# Designing an antibody Fv against a bacterial endonuclease

The target is a bacterial endonuclease: MYFVYVIKSIKYLSRYIGSTDNVDKRVNEHNNGKCRYTKGRMPWTLIYKEEFNNRSEAMKRDKFLKSGQGRKYLDDKLK

The starting Fv, numbered sequentially along each chain (H: heavy, L: light; target residues take no prefix): VH: EVQLVQSGAEVKKPGASVKVSCKASGYTFTPGLMHWVRQAPGQGLEWMGRISLQSGGANYAQKFQGRVTMTRDTSISTAYMELSRLRSDDTAVYYCARETFAYWGQGTLVTVSS VL: QSVLTQPPSVSEAPRQRVTISCSGSSSNIGDNSVHWYQQLPGKAPKLLIYYNNLRPAGVSDRFSGSKSGTSASLAISGLQSEDEADYYCAAYDKSLNAWVFGGGTKLTVL

Structure prediction before any mutation:
Amino acid sequence: MYFVYVIKSIKYLSRYIGSTDNVDKRVNEHNNGKCRYTKGRMPWTLIYKEEFNNRSEAMKRDKFLKSGQGRKYLDDKLK
Amino acid sequence: EVQLVQSGAEVKKPGASVKVSCKASGYTFTPGLMHWVRQAPGQGLEWMGRISLQSGGANYAQKFQGRVTMTRDTSISTAYMELSRLRSDDTAVYYCARETFAYWGQGTLVTVSS
Amino acid sequence: QSVLTQPPSVSEAPRQRVTISCSGSSSNIGDNSVHWYQQLPGKAPKLLIYYNNLRPAGVSDRFSGSKSGTSASLAISGLQSEDEADYYCAAYDKSLNAWVFGGGTKLTVL
């Protein structure tokens, strides 16, 4: 199993999209300052997750969600 | 809204096969996974497997390996689960489910009787 | 025998609080999120809690979830008669490469 996830900064309200095989572990890493891109806006909360059979399918979805169309999808889904 | 509509109830004899359909509507059929879960009368939920709606790749619970086949037809937004060599203990309600079981079909009762 | 262990039944008076436990292992609850489902008699299961403690839209804040180590808990406060149902926990198990459900807990509101 592989996952695409979305976390939201509690303090700054920014979103971050990533992919991983272990969402709970990865979110903890973000909240322990272990990820360069996200450490400046801790703490983070998980707001969305999608499951996939493998990394390749998850990465395709990750790329889509980072596009303009994907951003609209997330805005509608998560409002 | 997401809707999953399953095919109707079936009565089968031991040794036969059953193919249950699950038609999705409401938003994009792909990407993601479709799960199949069954529930024998008076019993709990049992995961049977999953299929990638994008690729068609499937993974089955070990108990059903060799007896279950999961497929999909993206042109009609429909997933299928086929269970072969039916036994009386395969009598159950069969559910399709999406998005980590956030959305469930209404269930399909399959009765296997001699 | 479910991979995830739940009590077969729990009961509590109206307006009180009840908890339902779900015990697993490092290969499922320990490494993966726990999800909870309510099943009313004759109905398909309904998602109550996903990713340990998140509520989908339309689910009352009387329902809450938590996870610690290899165990999880569903709490229901302000019990109402319409809460009488079967409740299931679920998690992905990486050693089985499979989703696993608890055996279910029947809640009775007395």

Every structure and binding outcome here comes from computation, and nothing was measured.

## The heavy-chain loops and their light-chain neighbors

The first variant makes H:E99W in CDR-H3, and predicted affinity decreases. The glutamate forms a salt bridge with K77, on a target helix, while the tryptophan variant has no reliable docking position. Trading a complementary charge for a bulky, neutral ring is the likely problem. H:E99 stays.

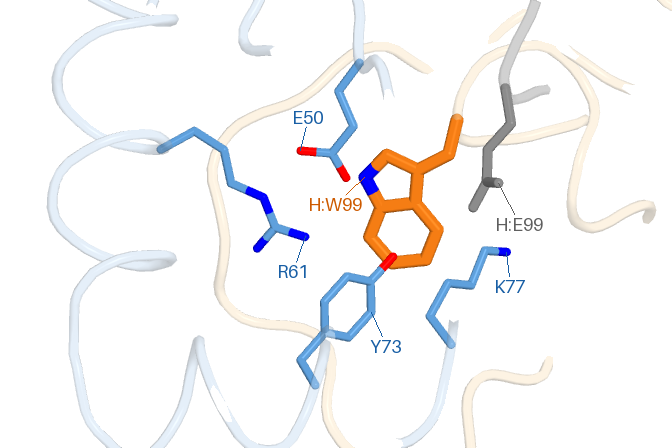
H:E99W near E50, R61, Y73 and K77, with the old side chain gray, the new one orange and target residues blue. In every panel, a dashed line is a polar contact in that particular model; a bond that most other predictions lack is treated as absent in the text.

Combining H:L33Q in CDR-H1, H:T100S in CDR-H3 and L:Y50L in the framework gives a poorer predicted binder. Originally, H:L33 rests against M1, E51 and F52, H:T100 hydrogen bonds to E51, and L:Y50 grazes I47. The variant cannot be placed with confidence and is dropped. Lost hydrophobic packing may contribute, but no substitution can be singled out.

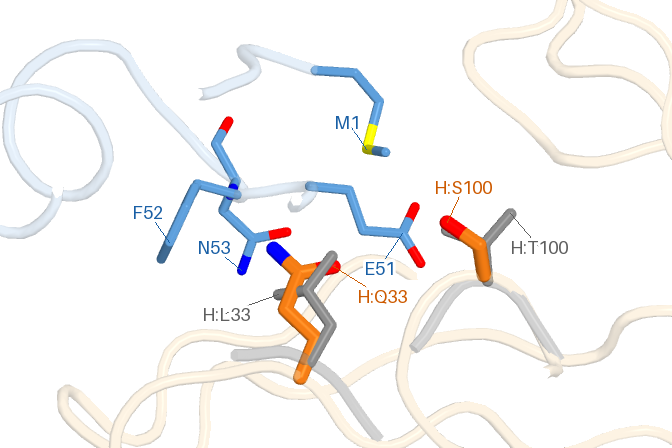
H:L33Q and H:T100S, overlaid on the earlier pose beside M1, E51, F52 and N53.

With H:P31I in CDR-H1 plus L:D31A and L:S33L in CDR-L1, the modelled interaction gets much weaker. The proline lies against F52 and R61, the aspartate brushes N22 and D24, and the serine hydrogen bonds to D24 and K49. Leucine's side chain cannot make those bonds, which may partly explain why no convincing complex emerges. The starting Fv remains the working design.

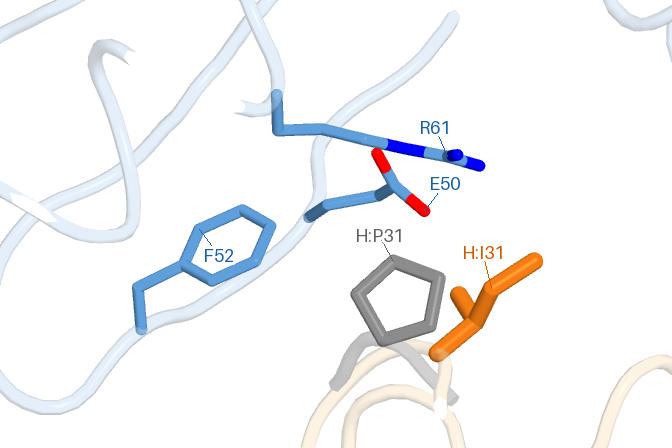
H:P31I, overlaid on the earlier pose near E50, F52 and R61.

## Along the target strand and beside D24

L:L54I, in CDR-L2, leaves predicted affinity essentially unchanged. Leucine only skims target L46, whereas isoleucine settles against it. The closer contact between similar hydrophobic groups brings no clear benefit, so leucine is retained.

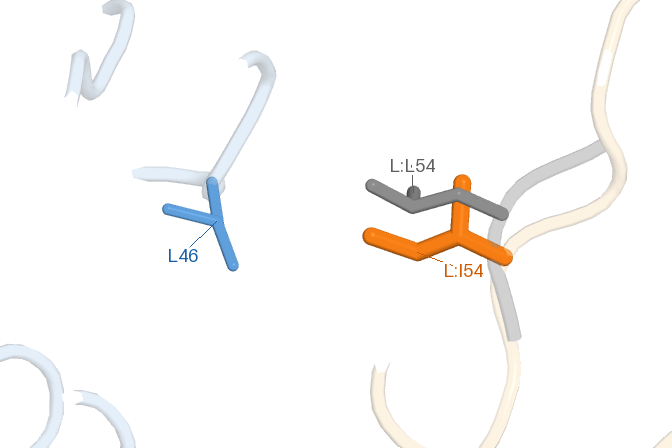
L:L54I beside target L46.

Next come H:Q54L in CDR-H2, H:T100Q in CDR-H3 and L:Y51F in CDR-L2, and predicted affinity increases. H:54 goes from a glancing contact with K60 to packing against E57. At H:100, threonine's hydrogen bonds to E51 give way to a longer glutamine lying along K49 and E51. L:F51 lacks the tyrosine's hydrogen bond to the K49 backbone, but keeps contact with L46 and K49 and adds Y48.

Broader packing plausibly outweighs the lost bonds, although the credit belongs to the three together. All enter the working design.

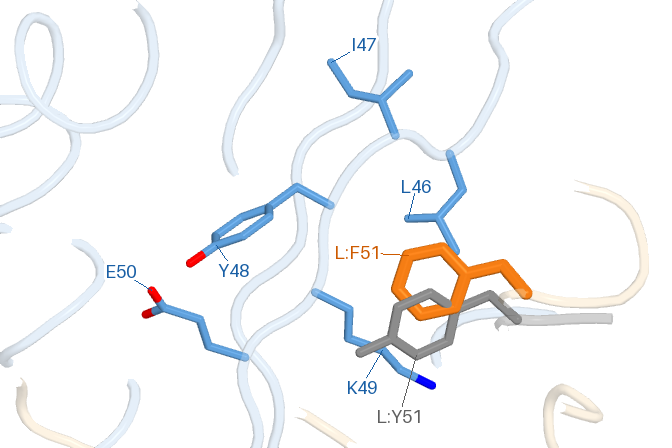
L:Y51F against the target stretch from L46 to E50.

Adding L:N32D in CDR-L1 makes a better predicted binder, and it is carried forward. The asparagine has only a faint contact with D24. Aspartate forms a salt bridge with K49, apparently worth more than the cost of sitting near the negative D24. Elsewhere, L:D31 gains a hydrogen bond to N22 and H:T30 now meets Y73.

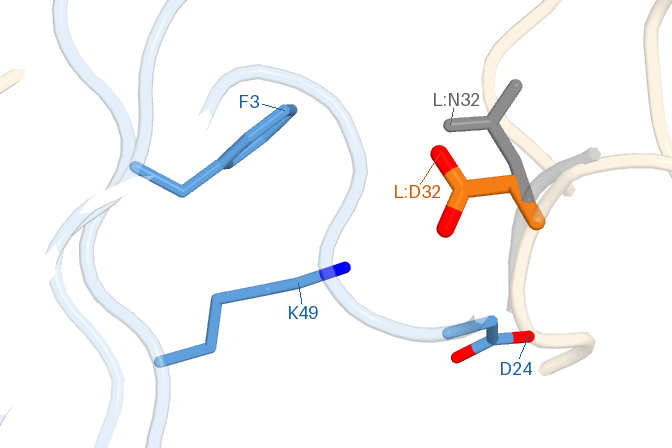
L:N32D among F3, D24 and K49.

A variant with H:P31V in CDR-H1, H:N59R in CDR-H2 and the reversal L:D32N is far inferior by the score. The proline lightly touches F52 and R61, H:N59 lightly touches N53, and the reversal removes the charge that pairs with K49. The pose becomes uncertain. Since an earlier working design docks with L:N32, the heavy-chain changes probably share the blame. None is kept.

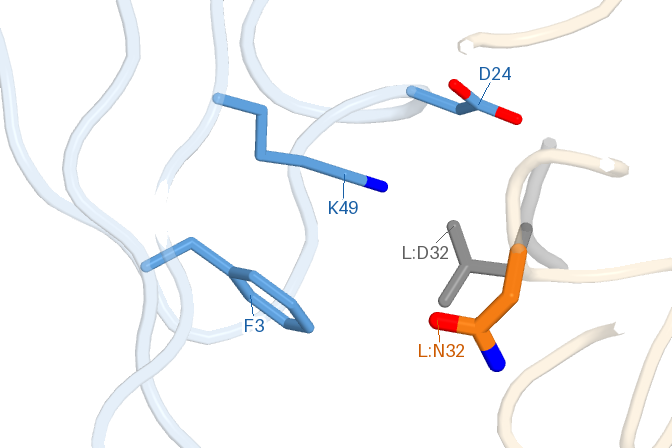
L:D32N with F3, D24 and K49.

## The helical contacts and the E51 region

Predicted affinity decreases sharply with H:Y103W, at the end of CDR-H3. Tyrosine both lies against K77 and hydrogen bonds to it, while tryptophan hardly reaches it. An aromatic ring alone seems insufficient here, with the tyrosine's shape and hydroxyl suiting the lysine better. H:Y103 stays.

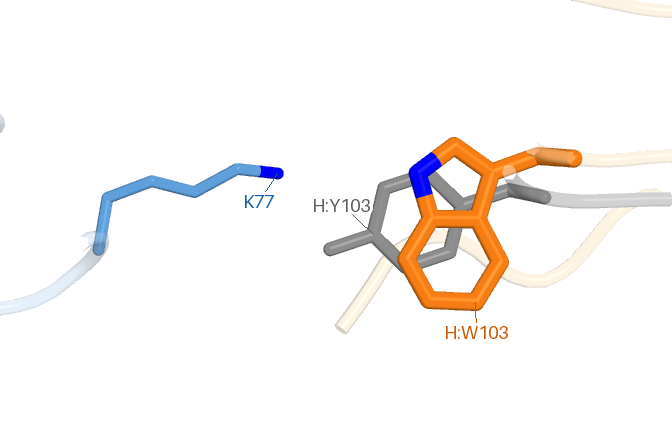
H:Y103W next to K77.

On its own, H:P31D in CDR-H1 yields a much poorer predicted binder and is set aside. Aspartate might seem a natural partner for R61, yet no dependable pose results. The proline's slight contacts with F52 and R61 do not explain so large a loss. Its ring may instead hold the loop in shape, which would also fit the variants carrying isoleucine and valine here.

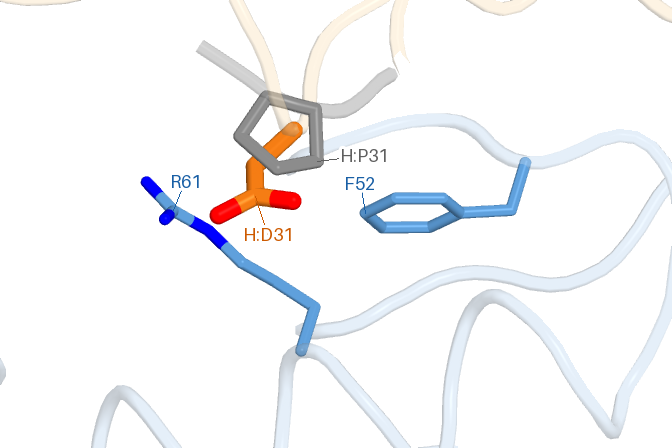
H:P31D, overlaid on the earlier pose near F52 and R61.

When H:Q100D in CDR-H3 joins L:D31P and L:D32Y in CDR-L1, the modelled interaction gets far weaker. In the working design, H:Q100 by now hydrogen bonds to E51 and the K49 backbone, L:D31 bonds to N22, and L:D32 pairs with K49. The variant replaces all three and docks unreliably. An acid beside E51 could be repelled, though that effect is not isolated. The working design stands.

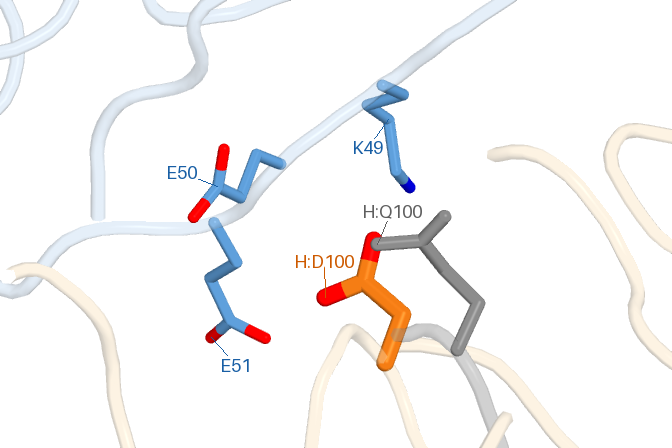
H:Q100D near K49, E50 and E51.

## Around M1 and N53

H:R50Y and H:G57S in CDR-H2, together with L:K94N in CDR-L3, bring a large decrease in predicted affinity. The arginine rests on M1 and hydrogen bonds to N53, which the glycine's backbone also engages. L:K94 has no consistent partner on the target. With no trustworthy pose for the variant, disruption around N53 is only a reasonable guess, and all three are discarded.

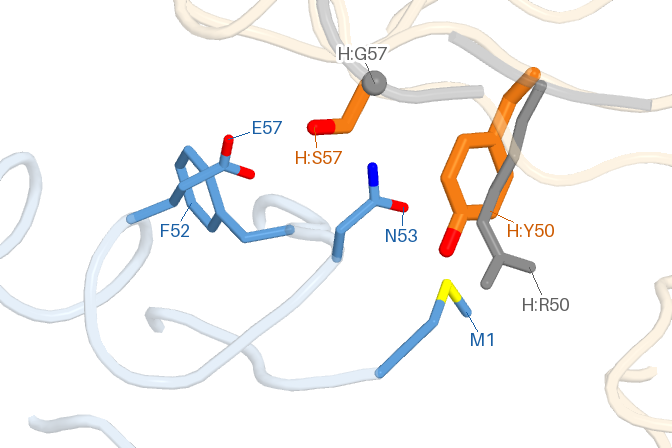
H:R50Y and H:G57S, overlaid on the earlier pose with M1, F52, N53 and E57.

H:R50I alone is also a much poorer predicted binder. Isoleucine is hydrophobic like M1, but it is shorter than arginine and has no polar tip for N53. The docking becomes uncertain, suggesting that this CDR-H2 position benefits from both reach and hydrogen bonding. Arginine stays.

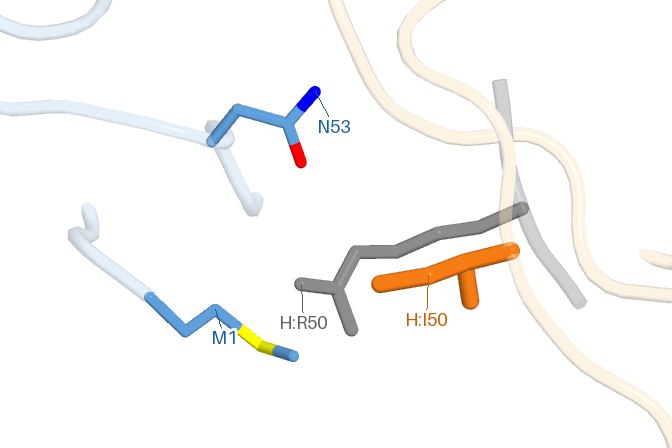
H:R50I beside M1 and N53.

Three aromatic substitutions, H:P31Y in CDR-H1, L:L54F in CDR-L2 and L:K94Y in CDR-L3, make the modelled interaction much weaker. The original residues contribute little directly: the proline brushes F52 and R61, the leucine brushes L46 and I47, and the lysine makes no lasting contact. The variant lacks a credible pose and is not kept. Losing the proline could again be responsible, but the other rings cannot be cleared.

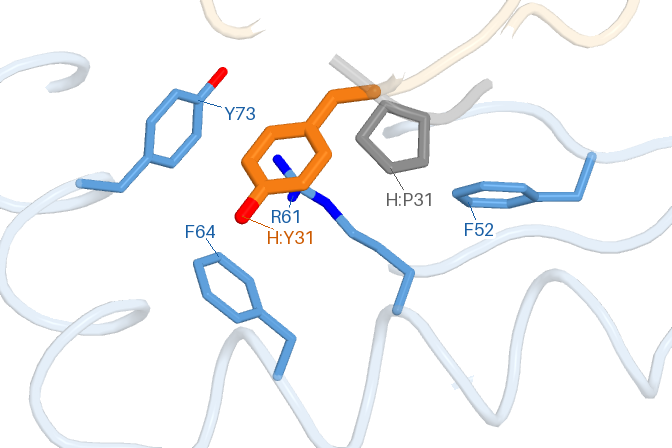
H:P31Y, overlaid on the earlier pose among F52, R61, F64 and Y73.

The conservative CDR-H1 substitution H:L33V is far inferior by the score. Like leucine, valine contacts E51 and F52, and its backbone even adds a hydrogen bond to the E51 backbone. Other contacts rearrange, however. H:Q100 picks up F3, L:Y50 meets K49 and L:F51 meets V23, while the L:D32 salt bridge to K49 and the L:D31 bond to N22 vanish. The shorter side chain may shift the whole Fv at the expense of CDR-L1. Leucine is retained.

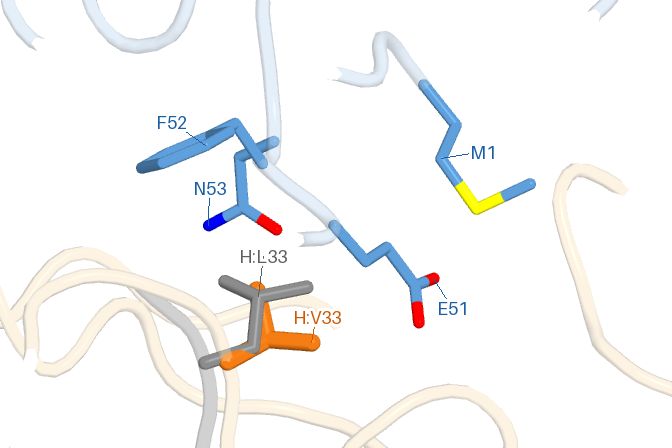
H:L33V with M1, E51, F52 and N53.

Changing CDR-H2 through H:R50S, H:S55G and H:G57D decreases predicted affinity greatly. Serine at H:50 loses arginine's contact with M1 and scarcely touches N53. H:G55 still hydrogen bonds to E57, now through its backbone, and H:D57 preserves the backbone bond to N53. H:L33 gains contact with M1, but H:L54 comes away from E57. The loss fits the other arginine replacements, though all three changes may matter. None is adopted.

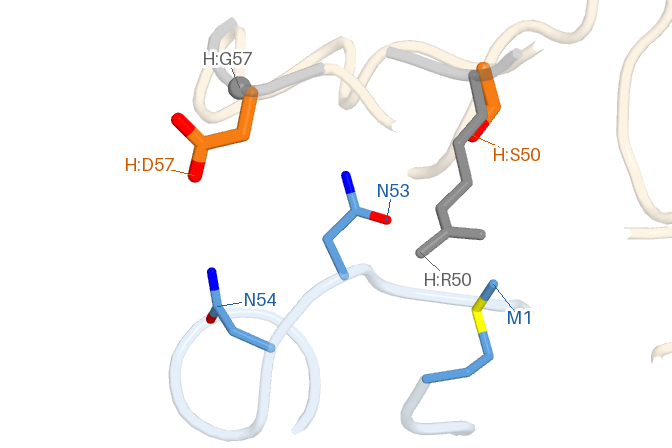
H:G57D and H:R50S near M1, N53 and N54.

With L:N97D in CDR-L3, the modelled interaction gets stronger, and the substitution joins the working design. Asparagine and aspartate both make only marginal contact with M1, so the contacts do not explain the gain. Longer-range attraction to this lysine- and arginine-rich target is one possibility.

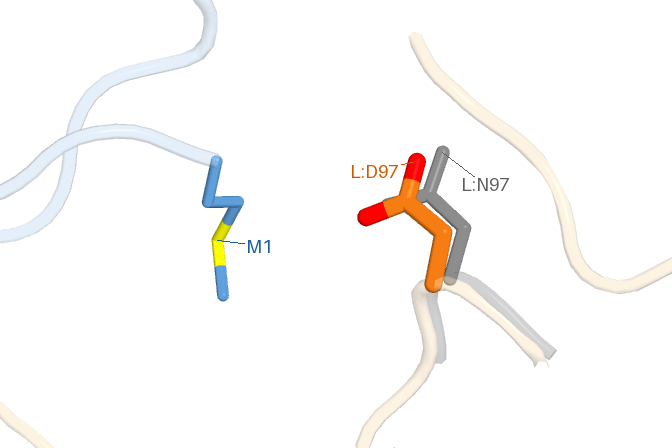
L:N97D beside M1.

## The whole interface

The best design overall carries H:Q54L, H:T100Q, L:N32D, L:Y51F and L:N97D. It is a far better predicted binder than the starting Fv, and its interface is modelled with confidence.

Its sequences are: VH: EVQLVQSGAEVKKPGASVKVSCKASGYTFTPGLMHWVRQAPGQGLEWMGRISLLSGGANYAQKFQGRVTMTRDTSISTAYMELSRLRSDDTAVYYCAREQFAYWGQGTLVTVSS VL: QSVLTQPPSVSEAPRQRVTISCSGSSSNIGDDSVHWYQQLPGKAPKLLIYFNNLRPAGVSDRFSGSKSGTSASLAISGLQSEDEADYYCAAYDKSLDAWVFGGGTKLTVL

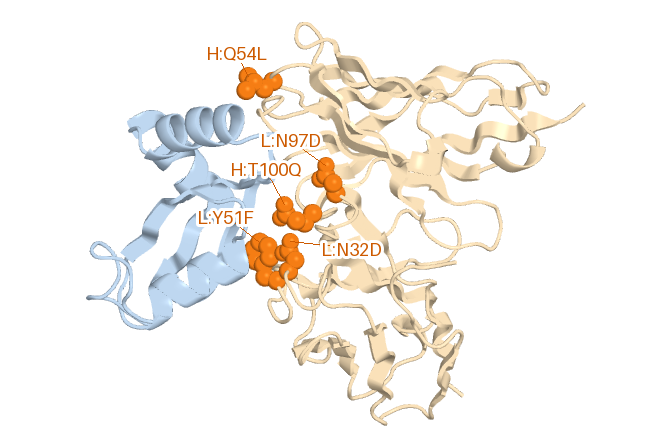
The final complex, with the target pale blue, the binder pale orange and side chains that differ from the start shown as orange spheres.

The predictions favor a binder that covers the target strand from L46 to F52 with a mix of packing and hydrogen bonds. An aromatic ring at L:51 spans L46 to K49, and leucine at H:33 fits against E51 and F52. E51 takes hydrogen bonds from H:H35, H:Q100 and L:W99, while K49 is best served by an acid at L:32.

Around that strand, the models favor glutamate at H:99 and tyrosine at H:103 for K77, and a long arginine at H:50 for M1 and N53. E57 is met by the small hydroxyl groups of H:S52 and H:S55 alongside H:L54. On the light-chain side, L:S33 and L:K67 hold D24, L:D31 bonds to N22, and L:Y92 covers M1 and F3. Proline at H:31 and aspartate at L:97 are preferred despite their minimal contacts.

The predictions argue against tryptophan in place of either K77 partner, shortening H:L33, and replacing H:R50 or H:P31. They also favor caution over any new local contact that comes at the price of polar interactions elsewhere.